A binder aimed at the face of a β-sheet has to cover greasy and aromatic side chains without stranding the polar groups among them. That is the problem posed here by a nuclear transport factor 2 family protein from Asticcacaulis, and the starting point is an 89-residue minibinder. All structures and effects below come from computation, and none has been confirmed by experiment.

Target sequence: MSGETELVRRYLRLYRERDRETCAGLLTERFTFTSPNDDHIDKAAYFERCWPPGDTVKRFEVTHIAVTGTVVFVRYLAKWPDQPAFHNVERFSIYNDRIAAIQVYFGAAA

Starting binder: MKMDLEDLKFILEMFRGFNEDSAQQFLSNNKDTIVIDEDGNESTLSELLKRRGFSGDGSVIKVPKTTTDKKDQDKAFEDFLDMILGIKR

Modelled complex:
């Protein structure tokens, strides 16, 4: 298992466990997040808008993972309260053993 | 970033069942990614797509949206993969 893959799996585990402080430490200072709803938002904005409140994650399963160079792609199944389960793909760009960027591709409801 | 055709296929397979806009966004977002073909030749994803007869972002290939049959959707996705990867059937 590559160091990049280990980093991304650790980030996703900590995200599921709601460990915001440790997750933030795994991101670079110039971290950006991009999705269909957000265009290159910084770390502070990411945690404000995209970090779900409280203990709300019902299900989170990585179904596919691939690494090429210093980029990791993940497809996962997730379930939030009162919403259908869904799949997304996320691209993680790695720099100096930290996550420099996340790009999200929205999938369909599972 | 560099990937061979096996890597490209595996990553594209992650988008099965997604709408065509998401796969299109992936192709566009990664247009400068270097792809290594079966002969060891390198090109950008954009150049590969053009050689396959697409636009550089794949915009000329879309799953027909007039069908909701899952079997037809899977067939269209398989055809999409075959065209990108250079597989004749």
């Amino acid at each position: 298992m590559s160091g990049e893959t280990e980093l991304v799996r650790r980030y996703l585990r900590l995200y599921r466990e709601r460990d915001r402080e440790t997750c933030a430490g795994l991101l670079t200072e110039r971290f950006t997040f991009t999705s269909p709803n957000d265009d290159h938002i910084d770390k502070a904005a990411y945690f404000e808008r995209c970090w779900p409140p409280g203990d709300t994650v019902k299900r989170f399963e990585v179904t596919h993972i691939a690494v090429t160079g210093t980029v990791v792609f993940v497809r996962y199944l997730a379930k939030w309260p009162d919403q259908p389960a869904f799949h997304n793909v996320e691209r993680f760009s790695i720099y100096n053993d930290r996550i420099a960027a996340i790009q999200v591709y929205f999938g369909a409801a599972a | 970033m560099k990937m061979d055709l096996e890597d490209l296929k595996f990553i594209l397979e992650m988008f099965r069942g997604f709408n065509e806009d998401s796969a299109q966004q992936f192709l566009s977002n990664n247009k400068d990614t270097i792809v290594i073909d079966e002969d060891g030749n390198e090109s950008t994803l954009s150049e590969l797509l053009k050689r396959r007869g697409f636009s550089g972002d794949g915009s000329v290939i879309k799953v027909p949206k007039t069908t909701t049959d899952k079997k037809d959707q899977d067939k269209a996705f398989e055809d999409f993969l075959d065209m990108i990867l250079g597989i004749k059937r």

The binder initially lays two helices and the loop between them across the sheet, while its N-terminal segment runs past target Thr68. Each step mutates the baseline, the best binder so far.

Step 1, Phe10Ile/Phe26Tyr, is predicted to be severely damaging. The binder adopts a different pose, in which position 10, on the first helix, trades target Ala66 for Thr68 and Phe73. On the second helix, Phe26 rested against target Phe73 and Tyr105, whereas the tyrosine only grazes Tyr105 and its neighbors.

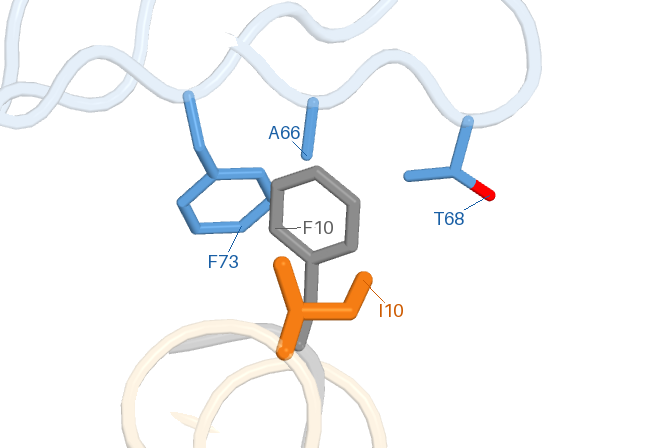
Phe10Ile near target Ala66, Thr68 and Phe73, with the old binder overlaid on the new pose, the old side chain gray, the new one orange and target residues blue. Only one of the repeated predictions is pictured each time, with dashes for its possible hydrogen bonds; the text counts only contacts that most of the models share.

With Met14Leu/Ser22Thr in step 2, predicted binding is weaker. Leucine keeps most of the first-helix methionine's contacts, including the backbone hydrogen bond to target Arg75, but loses Ile65. Thr22, on the second helix, preserves the hydrogen bond to the target's Phe106 backbone and adds packing on Tyr105. The shorter, branched leucine is the likelier culprit.

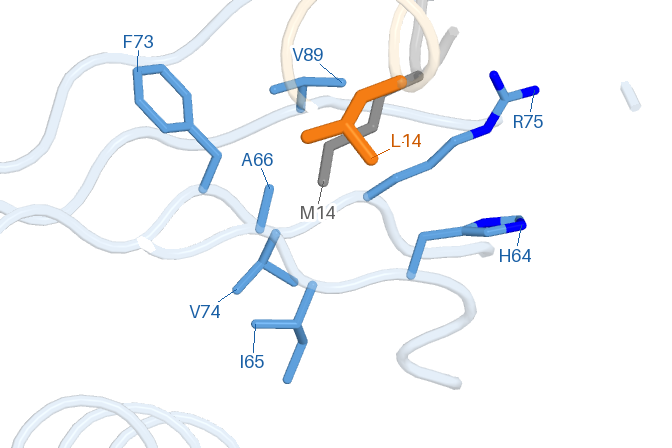
Met14Leu among target His64, Ile65, Phe73, Arg75 and Val89.

In step 3, Phe15Met/Phe26Leu/Asn30His is predicted to impair binding greatly. No reliable pose emerges. The mutations remove binder rings that covered target Val89, Phe73 and Tyr105, along with the asparagine that hydrogen-bonded to Arg91, and their separate costs cannot be read.

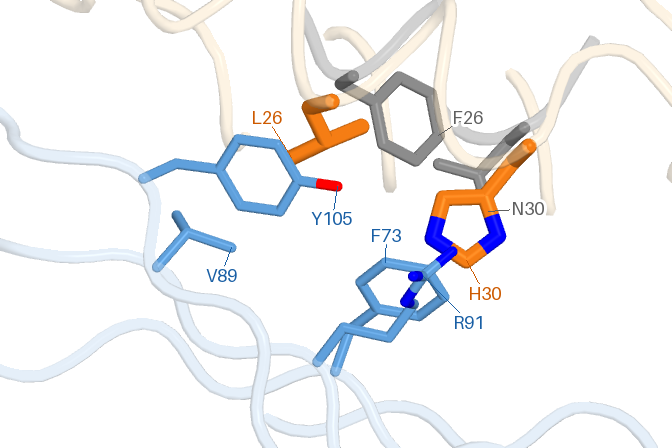
Asn30His and Phe26Leu, overlaid on the earlier pose, with target Phe73, Arg91 and Tyr105.

Step 4, Asn30Glu/Ile84Val, is predicted to be beneficial and becomes the baseline. On the second helix, a neutral hydrogen bond to target Arg91 gives way to a salt bridge, and the longer glutamate also packs against the arginine. Binder position 84 has no persistent target contact in either form, so the charge pair is the plausible, though not isolated, cause.

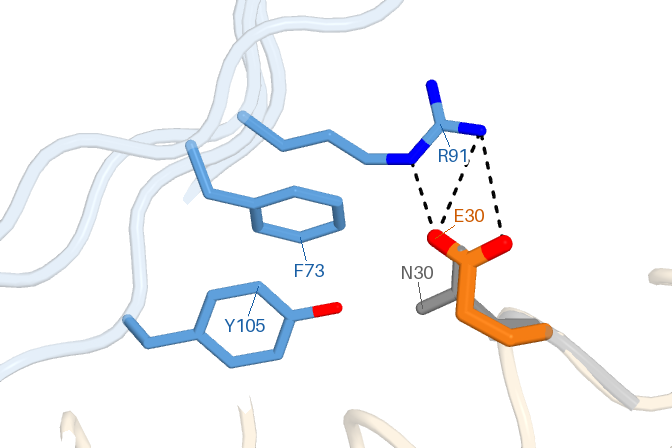
Asn30Glu with target Arg91, Phe73 and Tyr105.

For Ile11Phe/Asn29Gln, step 5, the predicted effect is strongly negative. Gln29 keeps the asparagine's hydrogen bonds to target Gln103 and Tyr105. The new first-helix ring extends from target Phe73 to Ala66 and Thr68, but binder Met1 leaves Val71 and Phe73, and Lys2 loses its backbone hydrogen bond to Thr68. The added bulk may displace the N-terminus.

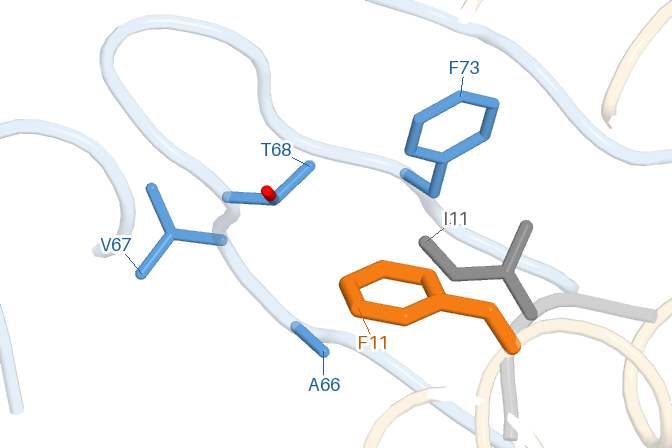
Ile11Phe beside target Ala66, Thr68 and Phe73.

Step 6 brings Lys2Ile/Gln25Tyr/Phe26Ile, and predicted binding is much weaker. Ile2 retains the backbone bond to target Thr68, and Tyr25 adds contact with Pro36 and a hydrogen bond to Gln103. However, Ile26 reaches only Tyr105, and binder Asn29 loses its hydrogen bond to that residue. The new peripheral contacts apparently cannot compensate.

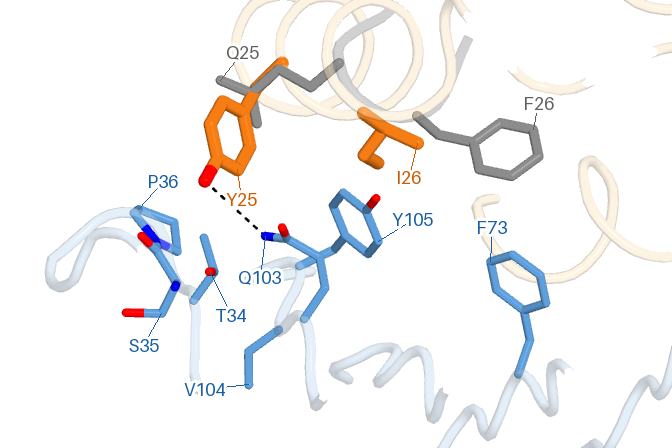
Gln25Tyr and Phe26Ile near target Pro36, Phe73, Gln103 and Tyr105.

Phe15Tyr/Phe18Tyr/Glu30Asp, step 7, is predicted to be highly deleterious. The binder's placement becomes uncertain. Its loop residue Phe18 had nestled among target His87, Asn88, Val89, Phe106 and Gly107, with Phe15 also on Val89. Burying hydroxyls there could be costly, though the acid facing Arg91 is shortened too.

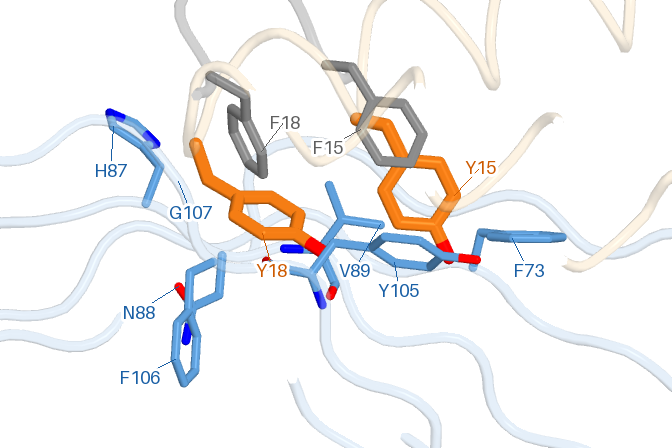
Phe18Tyr and Phe15Tyr, overlaid on the earlier pose, with target His87, Val89, Tyr105 and Phe106.

Step 8, Met1Phe/Met3Leu/Gln25Asp, is predicted to impair binding. Phe1 keeps target Thr68 and Val71 but misses Phe73, which the flexible methionine reached. Leu3 sits more firmly on Thr68, and Asp25 still touches Tyr105. Either the lost reach or a charge beside that aromatic ring could be responsible.

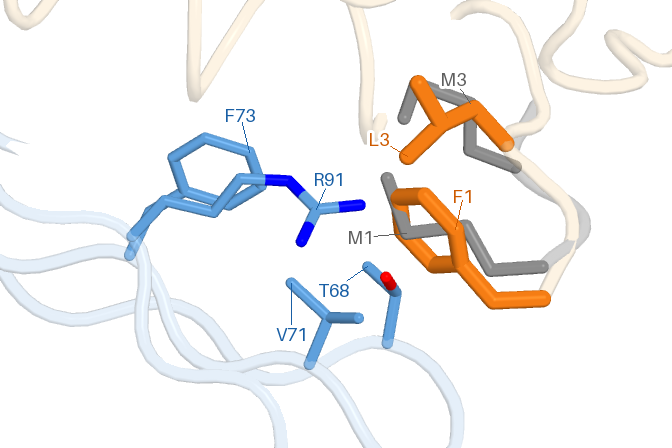
Met1Phe and Met3Leu with target Thr68, Val71 and Phe73.

The predicted effect of Met14Tyr/Phe18Tyr in step 9 is sharply negative. The pose shifts: Tyr14 abandons the methionine's site around target His64, Phe73 and Arg75 and takes over much of Phe18's, while Tyr18 moves out toward Ala108. Binder Lys2 also loses its bond to Thr68. Tyr14 forms new hydrogen bonds, but these seem a poor exchange for the original fit.

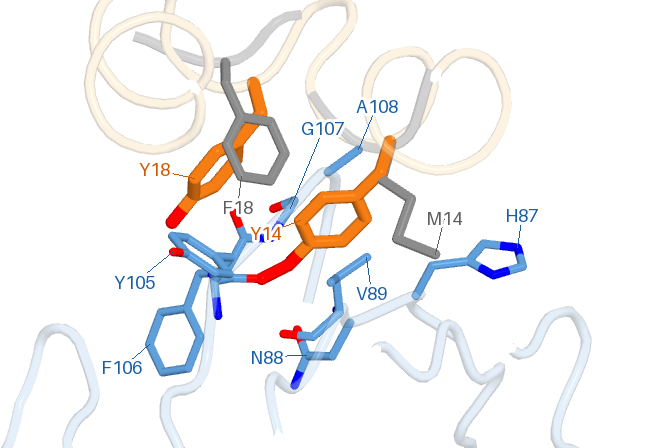
Met14Tyr and Phe18Tyr, with the old binder overlaid on the new pose, near target Asn88, Tyr105, Phe106 and Ala108.

In step 10, Phe10Trp/Gln25Arg/Phe26Tyr is predicted to be very damaging. Arg25 and Tyr26 keep their predecessors' target partners, but Trp10 makes no lasting contact where phenylalanine touched target His64 and Ala66. The indole may be too large, although Phe26Tyr, shared with step 1, is also suspect.

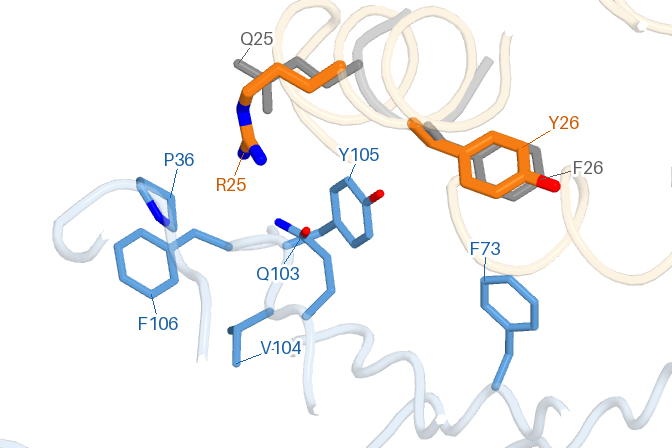
Phe26Tyr and Gln25Arg near target Phe73, Gln103 and Tyr105.

Step 11, Phe15Ile/Glu30Asp, leaves predicted binding far weaker. Ile15 loses the ring's contacts with target Val89 and Tyr105 and merely brushes Arg75. Asp30 still forms the salt bridge to Arg91 but no longer packs on it. Both shorter side chains appear to lack reach.

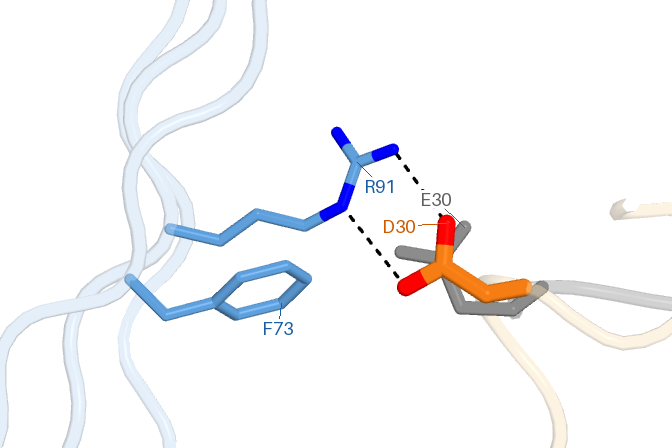
Glu30Asp with target Arg91 and Phe73.

Met1Pro/Phe15Val in step 12 is predicted to be severely deleterious. No trustworthy pose is found. Proline is probably too compact to span target Thr68, Val71 and Phe73 as methionine did, and valine offers even less reach toward Val89 and Tyr105 than isoleucine.

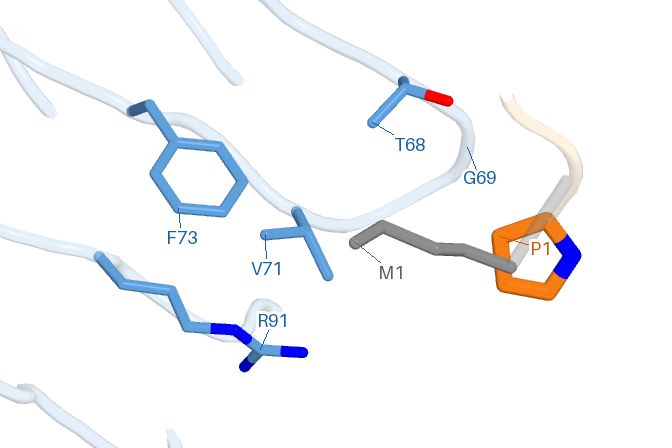
Met1Pro, overlaid on the earlier pose, near target Thr68, Val71 and Phe73.

Step 13, Asp7Gln/Ser22Thr/Glu78Asp, is predicted to improve binding, and all three mutations enter the baseline. On the first helix, Gln7 hydrogen-bonds to the backbone of target Val67, where aspartate had no stable partner. Thr22 swaps serine's bond to Phe106 for packing on Tyr105, which binder Gln25 releases. Position 78 stays off the interface. Since Ser22Thr also appeared in step 2, suspicion there falls further on Met14Leu.

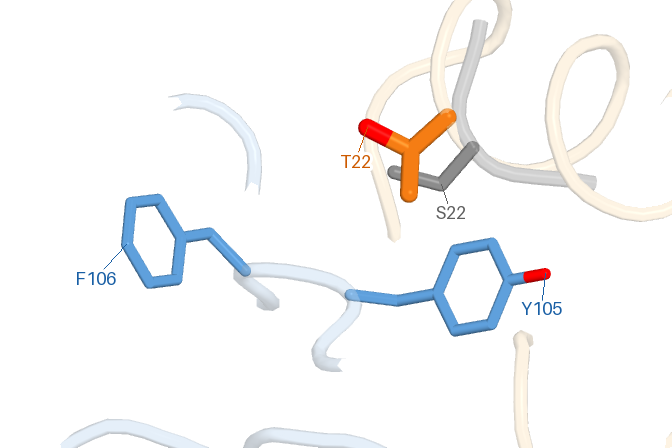
Ser22Thr beside target Tyr105 and Phe106.

With Met14Tyr/Gly17Asp/Phe26Leu, step 14, predicted binding is much weaker. Asp17 gains a salt bridge to target Arg75, but its loop neighbor Arg16 loses a backbone hydrogen bond to the same residue, perhaps because the loop needs glycine's flexibility. Tyr14 gives up target Ile65 and Val74, while Leu26 still touches Phe73 and Tyr105.

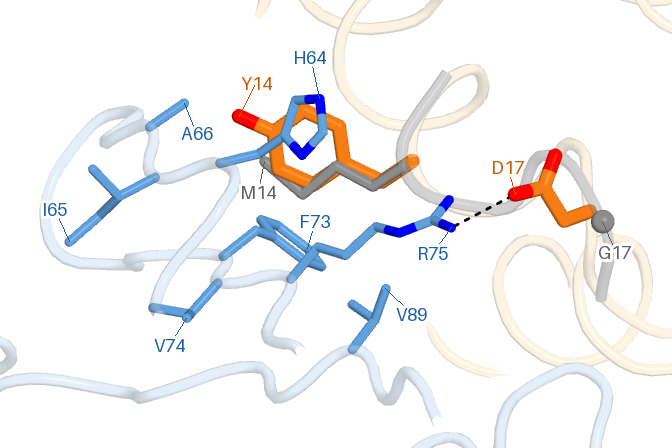
Met14Tyr and Gly17Asp with target His64, Ile65, Val74 and Arg75.

Step 15, Phe18Met/Phe26Tyr, has a large negative predicted effect. Met18 keeps target Asn88, Val89 and Gly107 and picks up Arg75, but loses His87, Tyr105 and Phe106, suggesting that a flat ring fills this site better. Tyr26 holds the phenylalanine's contacts, so these reveal no cost for its hydroxyl.

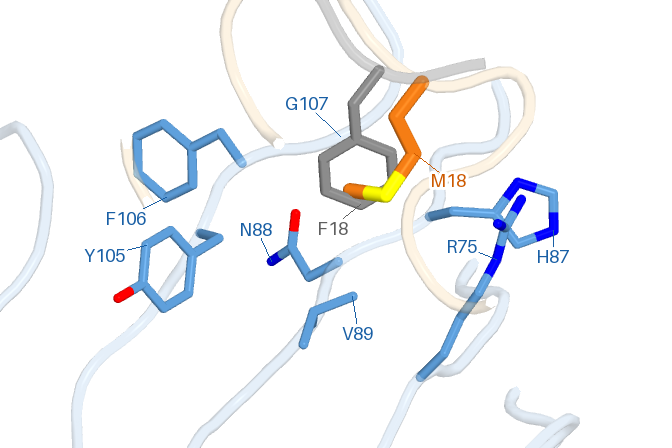
Phe18Met among target His87, Asn88, Val89, Tyr105 and Phe106.

In step 16, Phe54Leu/Asp72Lys is predicted to be advantageous and is carried forward. Neither binder position, one in a loop and one on the fourth helix, holds a contact with the target before or after. Binder Met14 loses target Val74, and the contacts do not explain the gain.

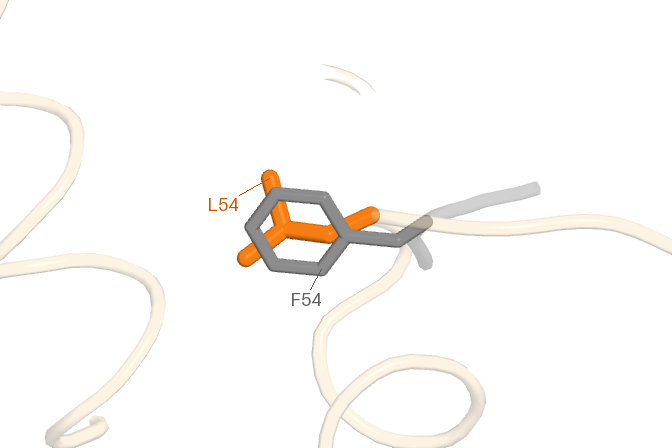
Phe54Leu, with no target residue near enough to draw.

Phe18Tyr/Phe26Ser, step 17, is predicted to impair binding severely. The pose can no longer be defined with confidence. Serine removes the ring that lay on target Phe73 and Tyr105, and tyrosine again brings a hydroxyl to the site around His87 and Val89.

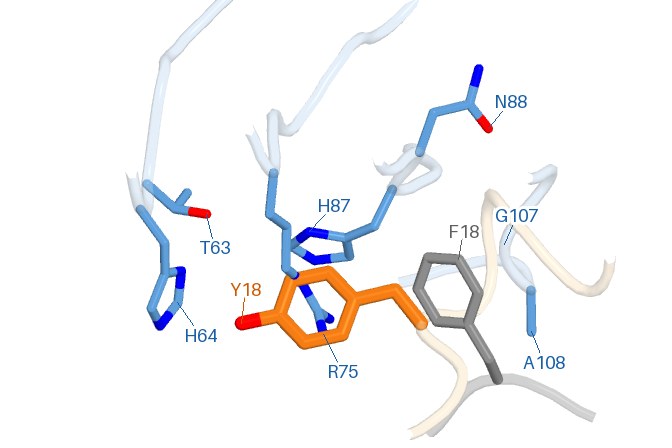
Phe18Tyr, overlaid on the earlier pose, near target Arg75, His87, Asn88 and Gly107.

For step 18, Phe15Tyr/Glu30Ile, predicted binding is far weaker. Tyr15 leaves target Val89 and Tyr105 and scarcely meets Arg75. Ile30 finds target Phe73 but cannot pair with the charge of Arg91, so nonpolar packing seems no substitute for the interactions lost.

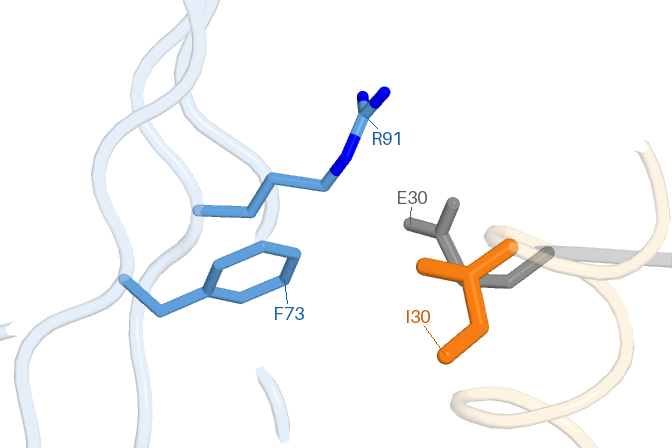
Glu30Ile with target Phe73 and Arg91.

The best design is the baseline from step 16, whose predicted binding is far stronger than at the start and whose modelled interface is confident. It carries Asp7Gln/Ser22Thr/Asn30Glu/Phe54Leu/Asp72Lys/Glu78Asp/Ile84Val.

Final binder: MKMDLEQLKFILEMFRGFNEDTAQQFLSNEKDTIVIDEDGNESTLSELLKRRGLSGDGSVIKVPKTTTDKKKQDKAFDDFLDMVLGIKR

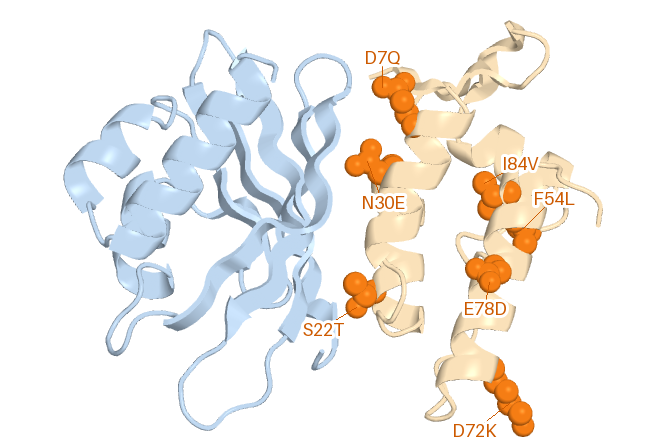
The final complex, with the target pale blue, the binder pale orange and side chains that differ from the start as orange spheres.

The predictions favor a binder that keeps a nonpolar center on this sheet. That means phenylalanine at position 15 over target Val89 and Tyr105, at 18 in the site lined by His87, Val89 and Phe106, and at 26 across Phe73 and Tyr105. Flexible methionine suits position 14, between target His64, Phe73 and Arg75, and position 1, beside Thr68 and Val71. Binder Phe10 and Ile11 complete the patch over Ala66 and Phe73.

Around this center, the predictions favor Glu30 paired with target Arg91, Thr22 against Tyr105, a hydrogen bond from Asn29 to Tyr105, and backbone hydrogen bonds from binder positions 2, 14 and 16 to Thr68 and Arg75. Gln7 is less certain, as its hydrogen bond is not evident in the final model.

They disfavor tyrosine or smaller side chains in place of the central phenylalanines, extra bulk at 10, 11 or 14, a shorter or nonpolar residue at 30, and new contacts bought by displacing existing ones. Because every step combines mutations, each of these preferences is an inference from the overall pattern.